# Minibinder edits against an IrrE N-terminal-like domain

The target is an IrrE N-terminal-like domain-containing protein from Gimesia sp.

Target sequence: MRKLDIGGHKYSVKFMDGEKTGEDNKYLFGMNNPRTCEIFLDEKLVTSRRNETFLHEVIHVILVNTGCDHDEGLIESLANGFHQLGVGEYLWKKVEK

Starting binder: MPMSPEEILEILEQMEDVVREYEQSDEEYKQIVIRAELGERVLEIKLSGEQAPQEIKEVAPILSGLYRLLEDVEEDEEEEEQ

Predicted structure:
Amino acid sequence: MRKLDIGGHKYSVKFMDGEKTGEDNKYLFGMNNPRTCEIFLDEKLVTSRRNETFLHEVIHVILVNTGCDHDEGLIESLANGFHQLGVGEYLWKKVEK
Amino acid sequence: MPMSPEEILEILEQMEDVVREYEQSDEEYKQIVIRAELGERVLEIKLSGEQAPQEIKEVAPILSGLYRLLEDVEEDEEEEEQ
């Protein structure tokens, strides 16, 4: 089972159907649930998009632990920048083992 | 070629240093530039506008959190070799 310890909480990483999970005809690439410590990724994402989306959800979870409000645009920018450095790929390799 | 975890950690350290400098400043600033360079690779984050002081509060824990996650990967590998 895929798990990642984020701030002392072990998150399960699972796949979902992004079209069926969305509300009001929205397509979701990823989401997280800090109450159950779960990260969900759309099962149809190509590898590079999955790695960036995974990183995006991890960043959200990090911020949940701080209690700060978050700016989605900032998180998207950071996720893209660090994805280009390979951060998402490294975190995925840890989980996929 | 993707960067090694060690190289990524160095970039994160540079970015944390920049964030620390802004957090220690008494000045209210309208633009914050967080830039890290390693070799030919550059990562630059610009925060601007009235939200910049709040955005820096979000960036700091993100950098710290990512650092710990990547650092844990290295520690796990060392323990397996012992």

All structures and outcomes here are computed predictions, untested by experiment.

## The N-terminal loop and the central contacts

The first trial edits the binder with M1N is written M1->N + P2->K + Q51->R. Of these loop residues, M1 has no steady contact, P2 grazes target E89 and Q51 grazes target D71. The edited sequence is predicted to bind more tightly and becomes the current lead. K2 forms a salt bridge with target E89 and rests on Y90, while N1 and R51 make no steady contact. The charge pair may help, though it isn't tested alone.

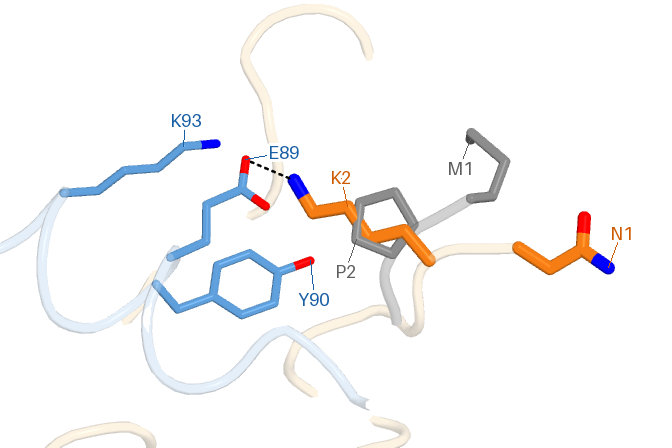
P2->K and M1->N near target E89, Y90 and K93, with old side chains gray, new ones orange and target residues blue. Dashes in these pictures mark polar contacts in a single prediction; some don't hold up in repeat predictions, and the text doesn't count them.

Next comes I8->V + L12->Y + G65->I. In helix 1, I8 touches target V87 and Y90, and L12 touches F82; G65 in helix 2 skims target I62. The complex is expected to form much less readily. V8 loses target V87, which Y12 picks up, and I65 meets target I62. The added bulk may disturb the fit.

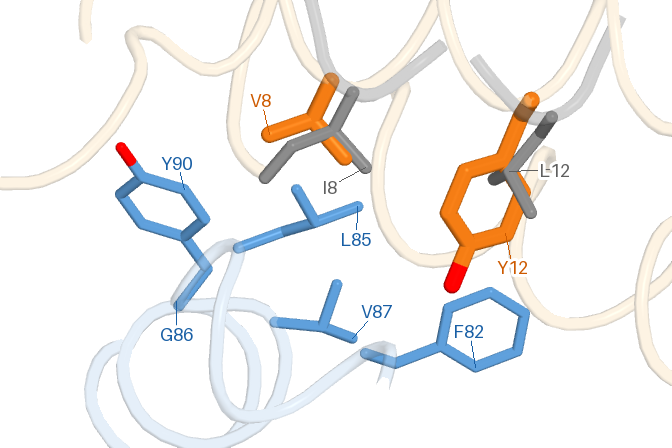
I8->V and L12->Y beside target F82, V87 and Y90.

L43->M changes a strand 2 residue lying against target G81 and F82. The modelled complex appears more stable, so this edit is kept. M43 additionally reaches target L78 and L85, suggesting that a flexible, unbranched side chain fits this hydrophobic patch better.

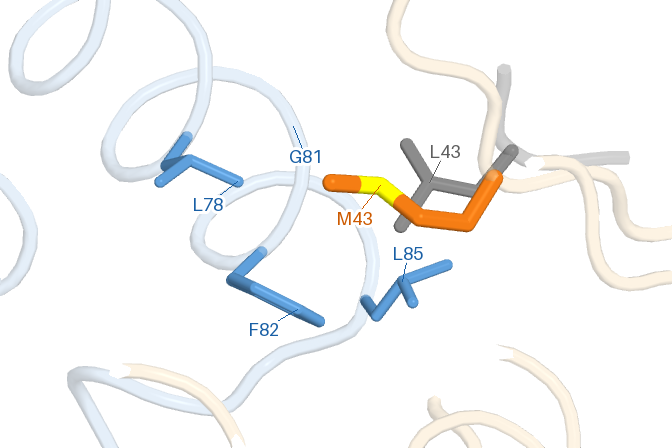
L43->M with target L78, G81, F82 and L85.

E58->N + L63->E + L66->M alters helix 2. E58 contacts target H70, L74 and the D71 backbone, while both leucines touch target F82 and L66 also meets target I62. Predicted binding is greatly diminished. The model cannot place this binder reliably; burying E63's charge against an aromatic ring is one plausible cause.

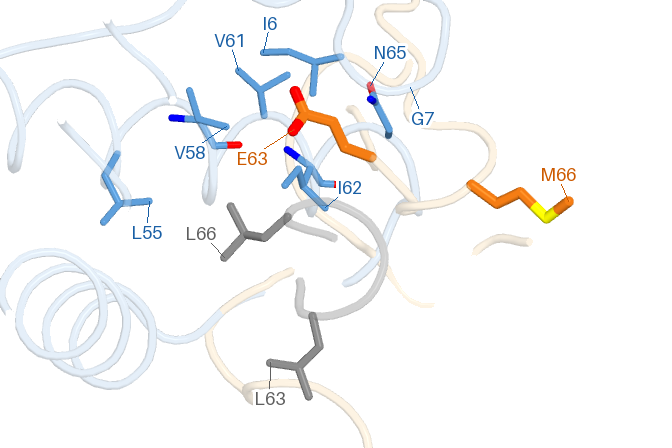
L66->M and L63->E, laid onto the earlier pose, with target L55, V58, V61 and I62.

P61->A replaces a helix 2 proline resting on target T66. The change leaves predicted binding about the same, and the current lead stays. A61 only brushes target I62, L63 and T66, so the proline's contact probably contributes little.

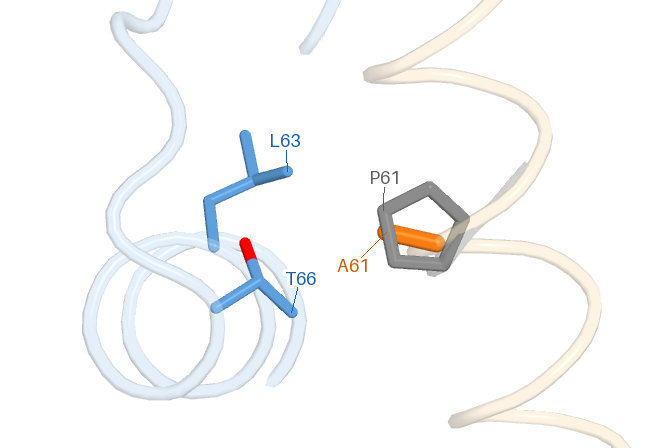
P61->A near target L63 and T66.

In M43->R + E55->D + L69->I, M43 starts on its hydrophobic patch and E55 on target L74, near the like-charged D71. L69 touches target L4 and L91, with a backbone hydrogen bond to K94. Per the model, affinity probably drops. R43 retains only target L85, D55 changes little, and I69 gains packing but loses the hydrogen bond. Arginine likely suits the greasy patch poorly.

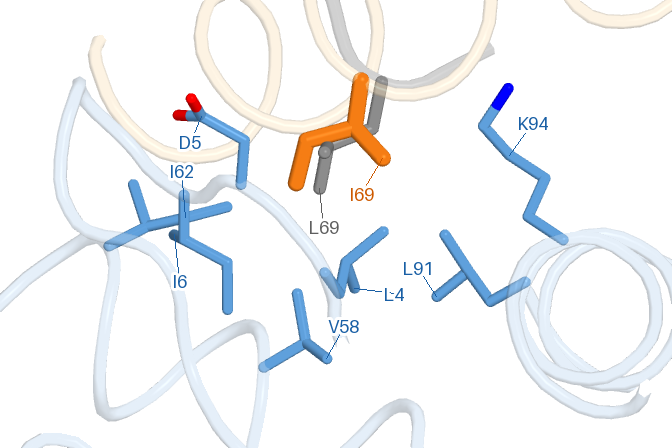
L69->I among target L4, I6, L91 and K94.

## The target's D71 loop and L85 region

Now take M3->L + L12->I + E58->Q. M3 touches target L85 and hydrogen-bonds through backbone to Y90, L12 meets target F82, and E58 lies by target H70, D71 and L74. This sequence is predicted to bind more tightly and becomes the current lead. L3 adds a backbone-to-backbone bond with target L85, and I12 keeps F82. Q58 retains its bond to the target's D71 backbone and reaches L63 and D69. Removing a negative charge beside these aspartates may help, but the three edits share the credit.

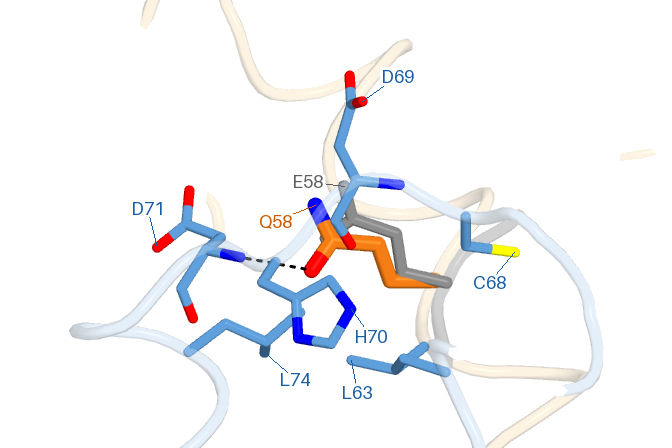
E58->Q with target L63, D69, D71 and L74.

I8->V + M43->I + I45->V follows. I8 now spans target L85, V87 and Y90, while strand residues M43 and I45 both reach target L78. The complex is expected to form less readily. V8 holds only target V87, I43 loses L78, and V45 keeps it. Shorter side chains probably leave this surface underpacked.

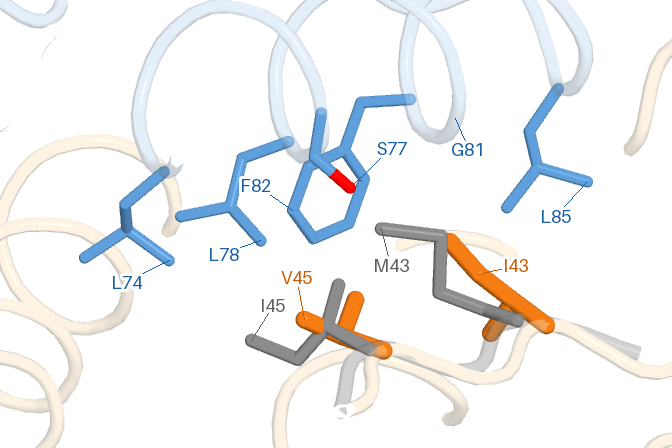
M43->I and I45->V facing target L78, F82 and L85.

L3->F swaps the loop residue bonded to target L85 and Y90. The modelled complex appears less stable. F3 preserves those contacts, but binder R41 loses its hydrogen bond to the target's Q84 backbone, and M43 loses target L78. Perhaps the ring displaces its neighbors.

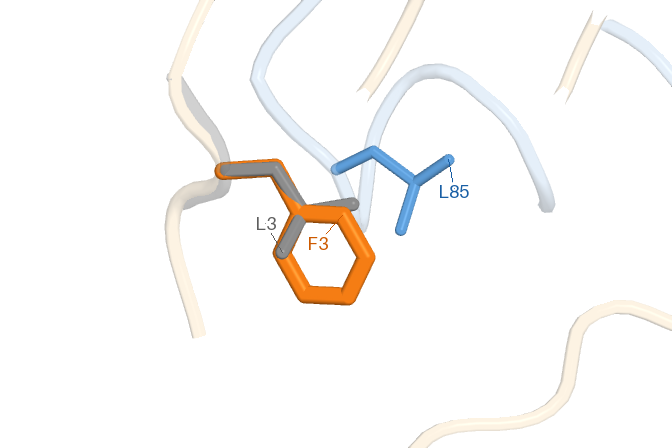
L3->F beside target L85.

L3->V + S4->V + R51->H changes the same leucine, a serine grazing target Y90, and an arginine that now forms a salt bridge with target D71. Predicted binding is sharply diminished. V3 touches target G86 and Y90 without either backbone bond, V4 and H51 have no steady partner, and binder K2 loses its salt bridge. The N-terminal loop seems to slip out of place.

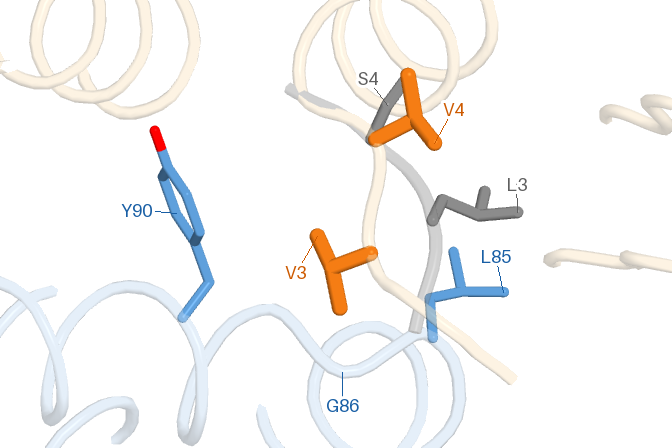
L3->V and S4->V near target L85, G86 and Y90, with the old binder laid onto the new pose.

With I8->M + R41->N + I45->R, I8 starts on target L85, V87 and Y90, strand residue R41 on target L85 and the Q84 backbone, and I45 on target L78. The change impairs predicted binding. M8 trades target L85 for G86, N41 loses the hydrogen bond, and R45 moves to target L74 and S77. Binder L3 also loses both backbone bonds, which may outweigh the new contacts.

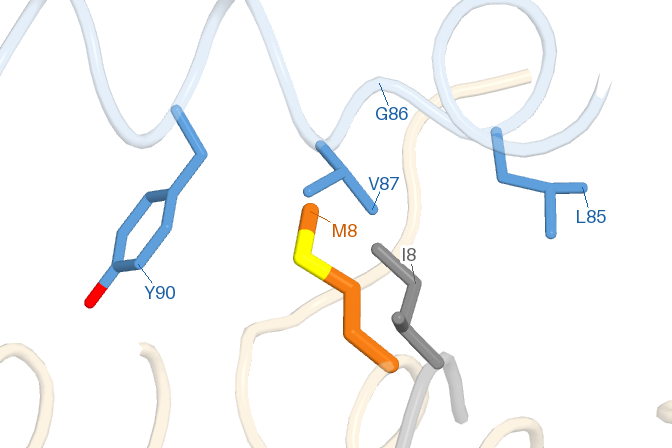
I8->M with target L85, G86, V87 and Y90.

K2->R + R41->L + I45->V involves K2's contacts with target E89 and Y90, R41's with Q84 and L85, and I45's with L78. Per the model, affinity probably falls steeply. R2 keeps only the salt bridge, L41 makes no steady contact, and V45 hardly reaches target L78. These losses may add up.

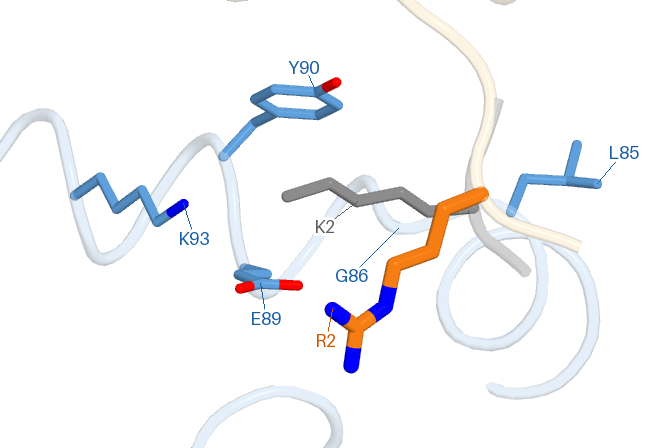
K2->R near target E89, Y90 and K93.

## Helix 2 and its neighbors

For R41->P + R51->K + P61->K, the old arginines engage target Q84, L85 and D71, and P61 touches target T66 and C68. This sequence is predicted to bind more loosely. K61 keeps the proline's partners, but P41 has no steady contact and K51 only grazes target D71. Losing the arginines' polar bonds is a likely cost, and proline also suits strands poorly.

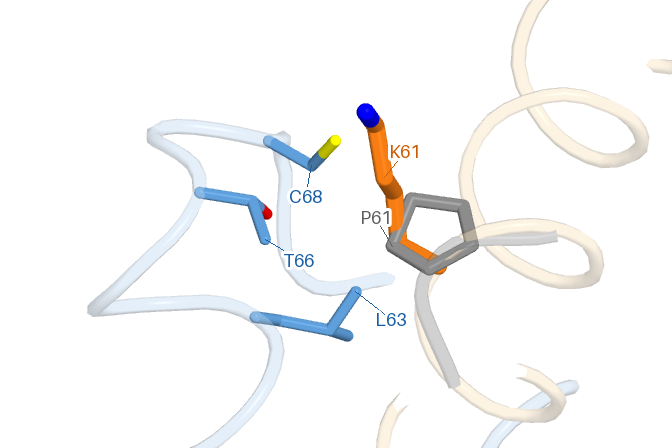
P61->K beside target L63, T66 and C68.

Binder L63->F enlarges a residue resting on target F82. The complex is expected to form less readily. F63 still meets target F82, but binder M15 no longer does, and R41 loses its hydrogen bond. The ring probably crowds an already filled site.

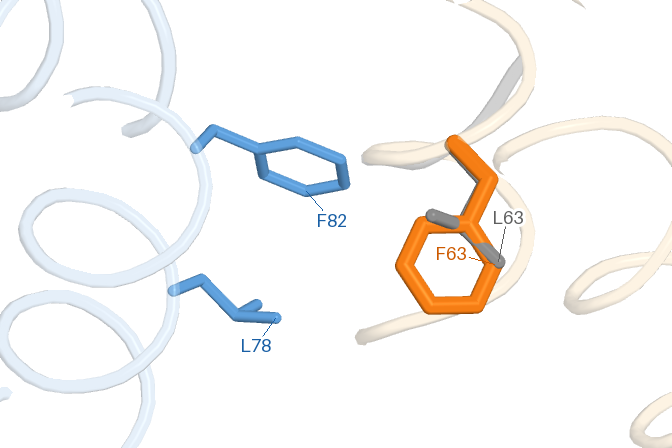
L63->F with target L78 and F82.

In E55->K + L70->K + V73->E, E55 sits against target D71, L70 against V87, and V73 against Y90 and K94. The modelled complex appears far less stable. K55 gains a salt bridge with target D71, but K70 shifts to Y90 and E73 scarcely touches it. Putting charges into hydrophobic contacts likely costs more than the bridge returns.

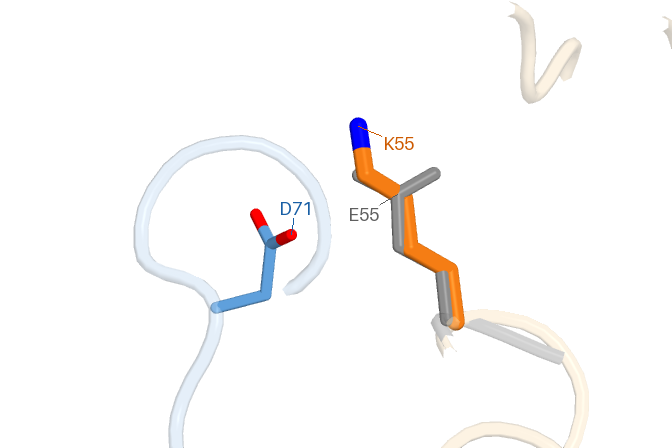
E55->K beside target D71.

R51->N + Q58->H + D72->Y alters R51's salt bridge with target D71, Q58's bond to that residue's backbone, and D72's salt bridge with target K94. Predicted binding is diminished. N51 has no steady contact, H58 touches only target L63 and C68, and Y72 grazes target K94. All three polar links disappear, plausibly explaining the decline.

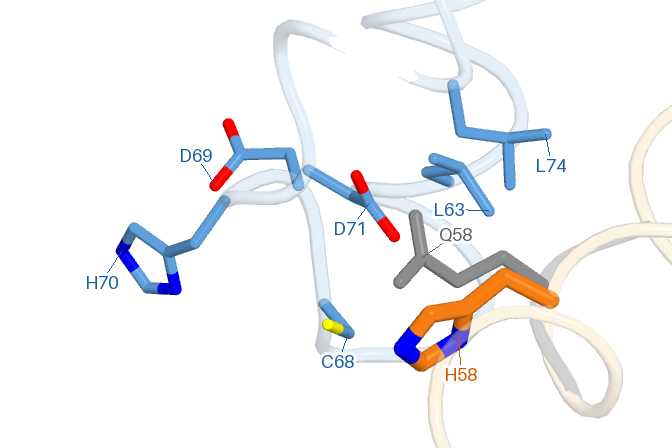
Q58->H near target L63, C68, D69 and D71.

## What this target wants

The best design carries M1->N + P2->K + M3->L + L12->I + L43->M + Q51->R + E58->Q. It is predicted to bind far better than the start, with a confidently modelled interface.

Final binder: NKLSPEEILEIIEQMEDVVREYEQSDEEYKQIVIRAELGERVMEIKLSGERAPQEIKQVAPILSGLYRLLEDVEEDEEEEEQ

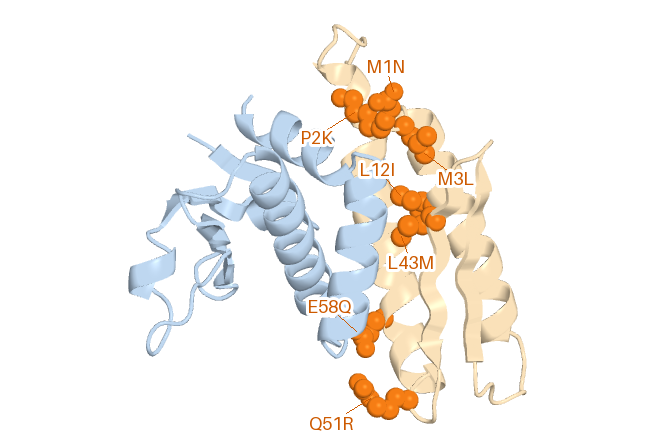
The whole final complex, target pale blue and binder pale orange, with side chains that differ from the start as orange spheres.

The predictions favor aliphatic side chains over the target's L78, F82, L85 and V87: binder I8, I12, M15, M43, I45, L63, L66 and L70. Binder I62, L69 and V73 extend that hydrophobic surface. Single edits support methionine over leucine at binder position 43, and leucine over phenylalanine at 3 and 63, while 61 tolerates alanine.

Around the rim, the favored design pairs binder K2 with target E89, R51 with D71, and D72 with K94. It also keeps hydrogen bonds from binder R41 and Q58 to the target's backbone, and from L3 to target L85 and Y90. This evidence comes mostly from combined edits, as do the warnings against shortening binder I8, charging the hydrophobic contacts or giving up the rim's polar bonds.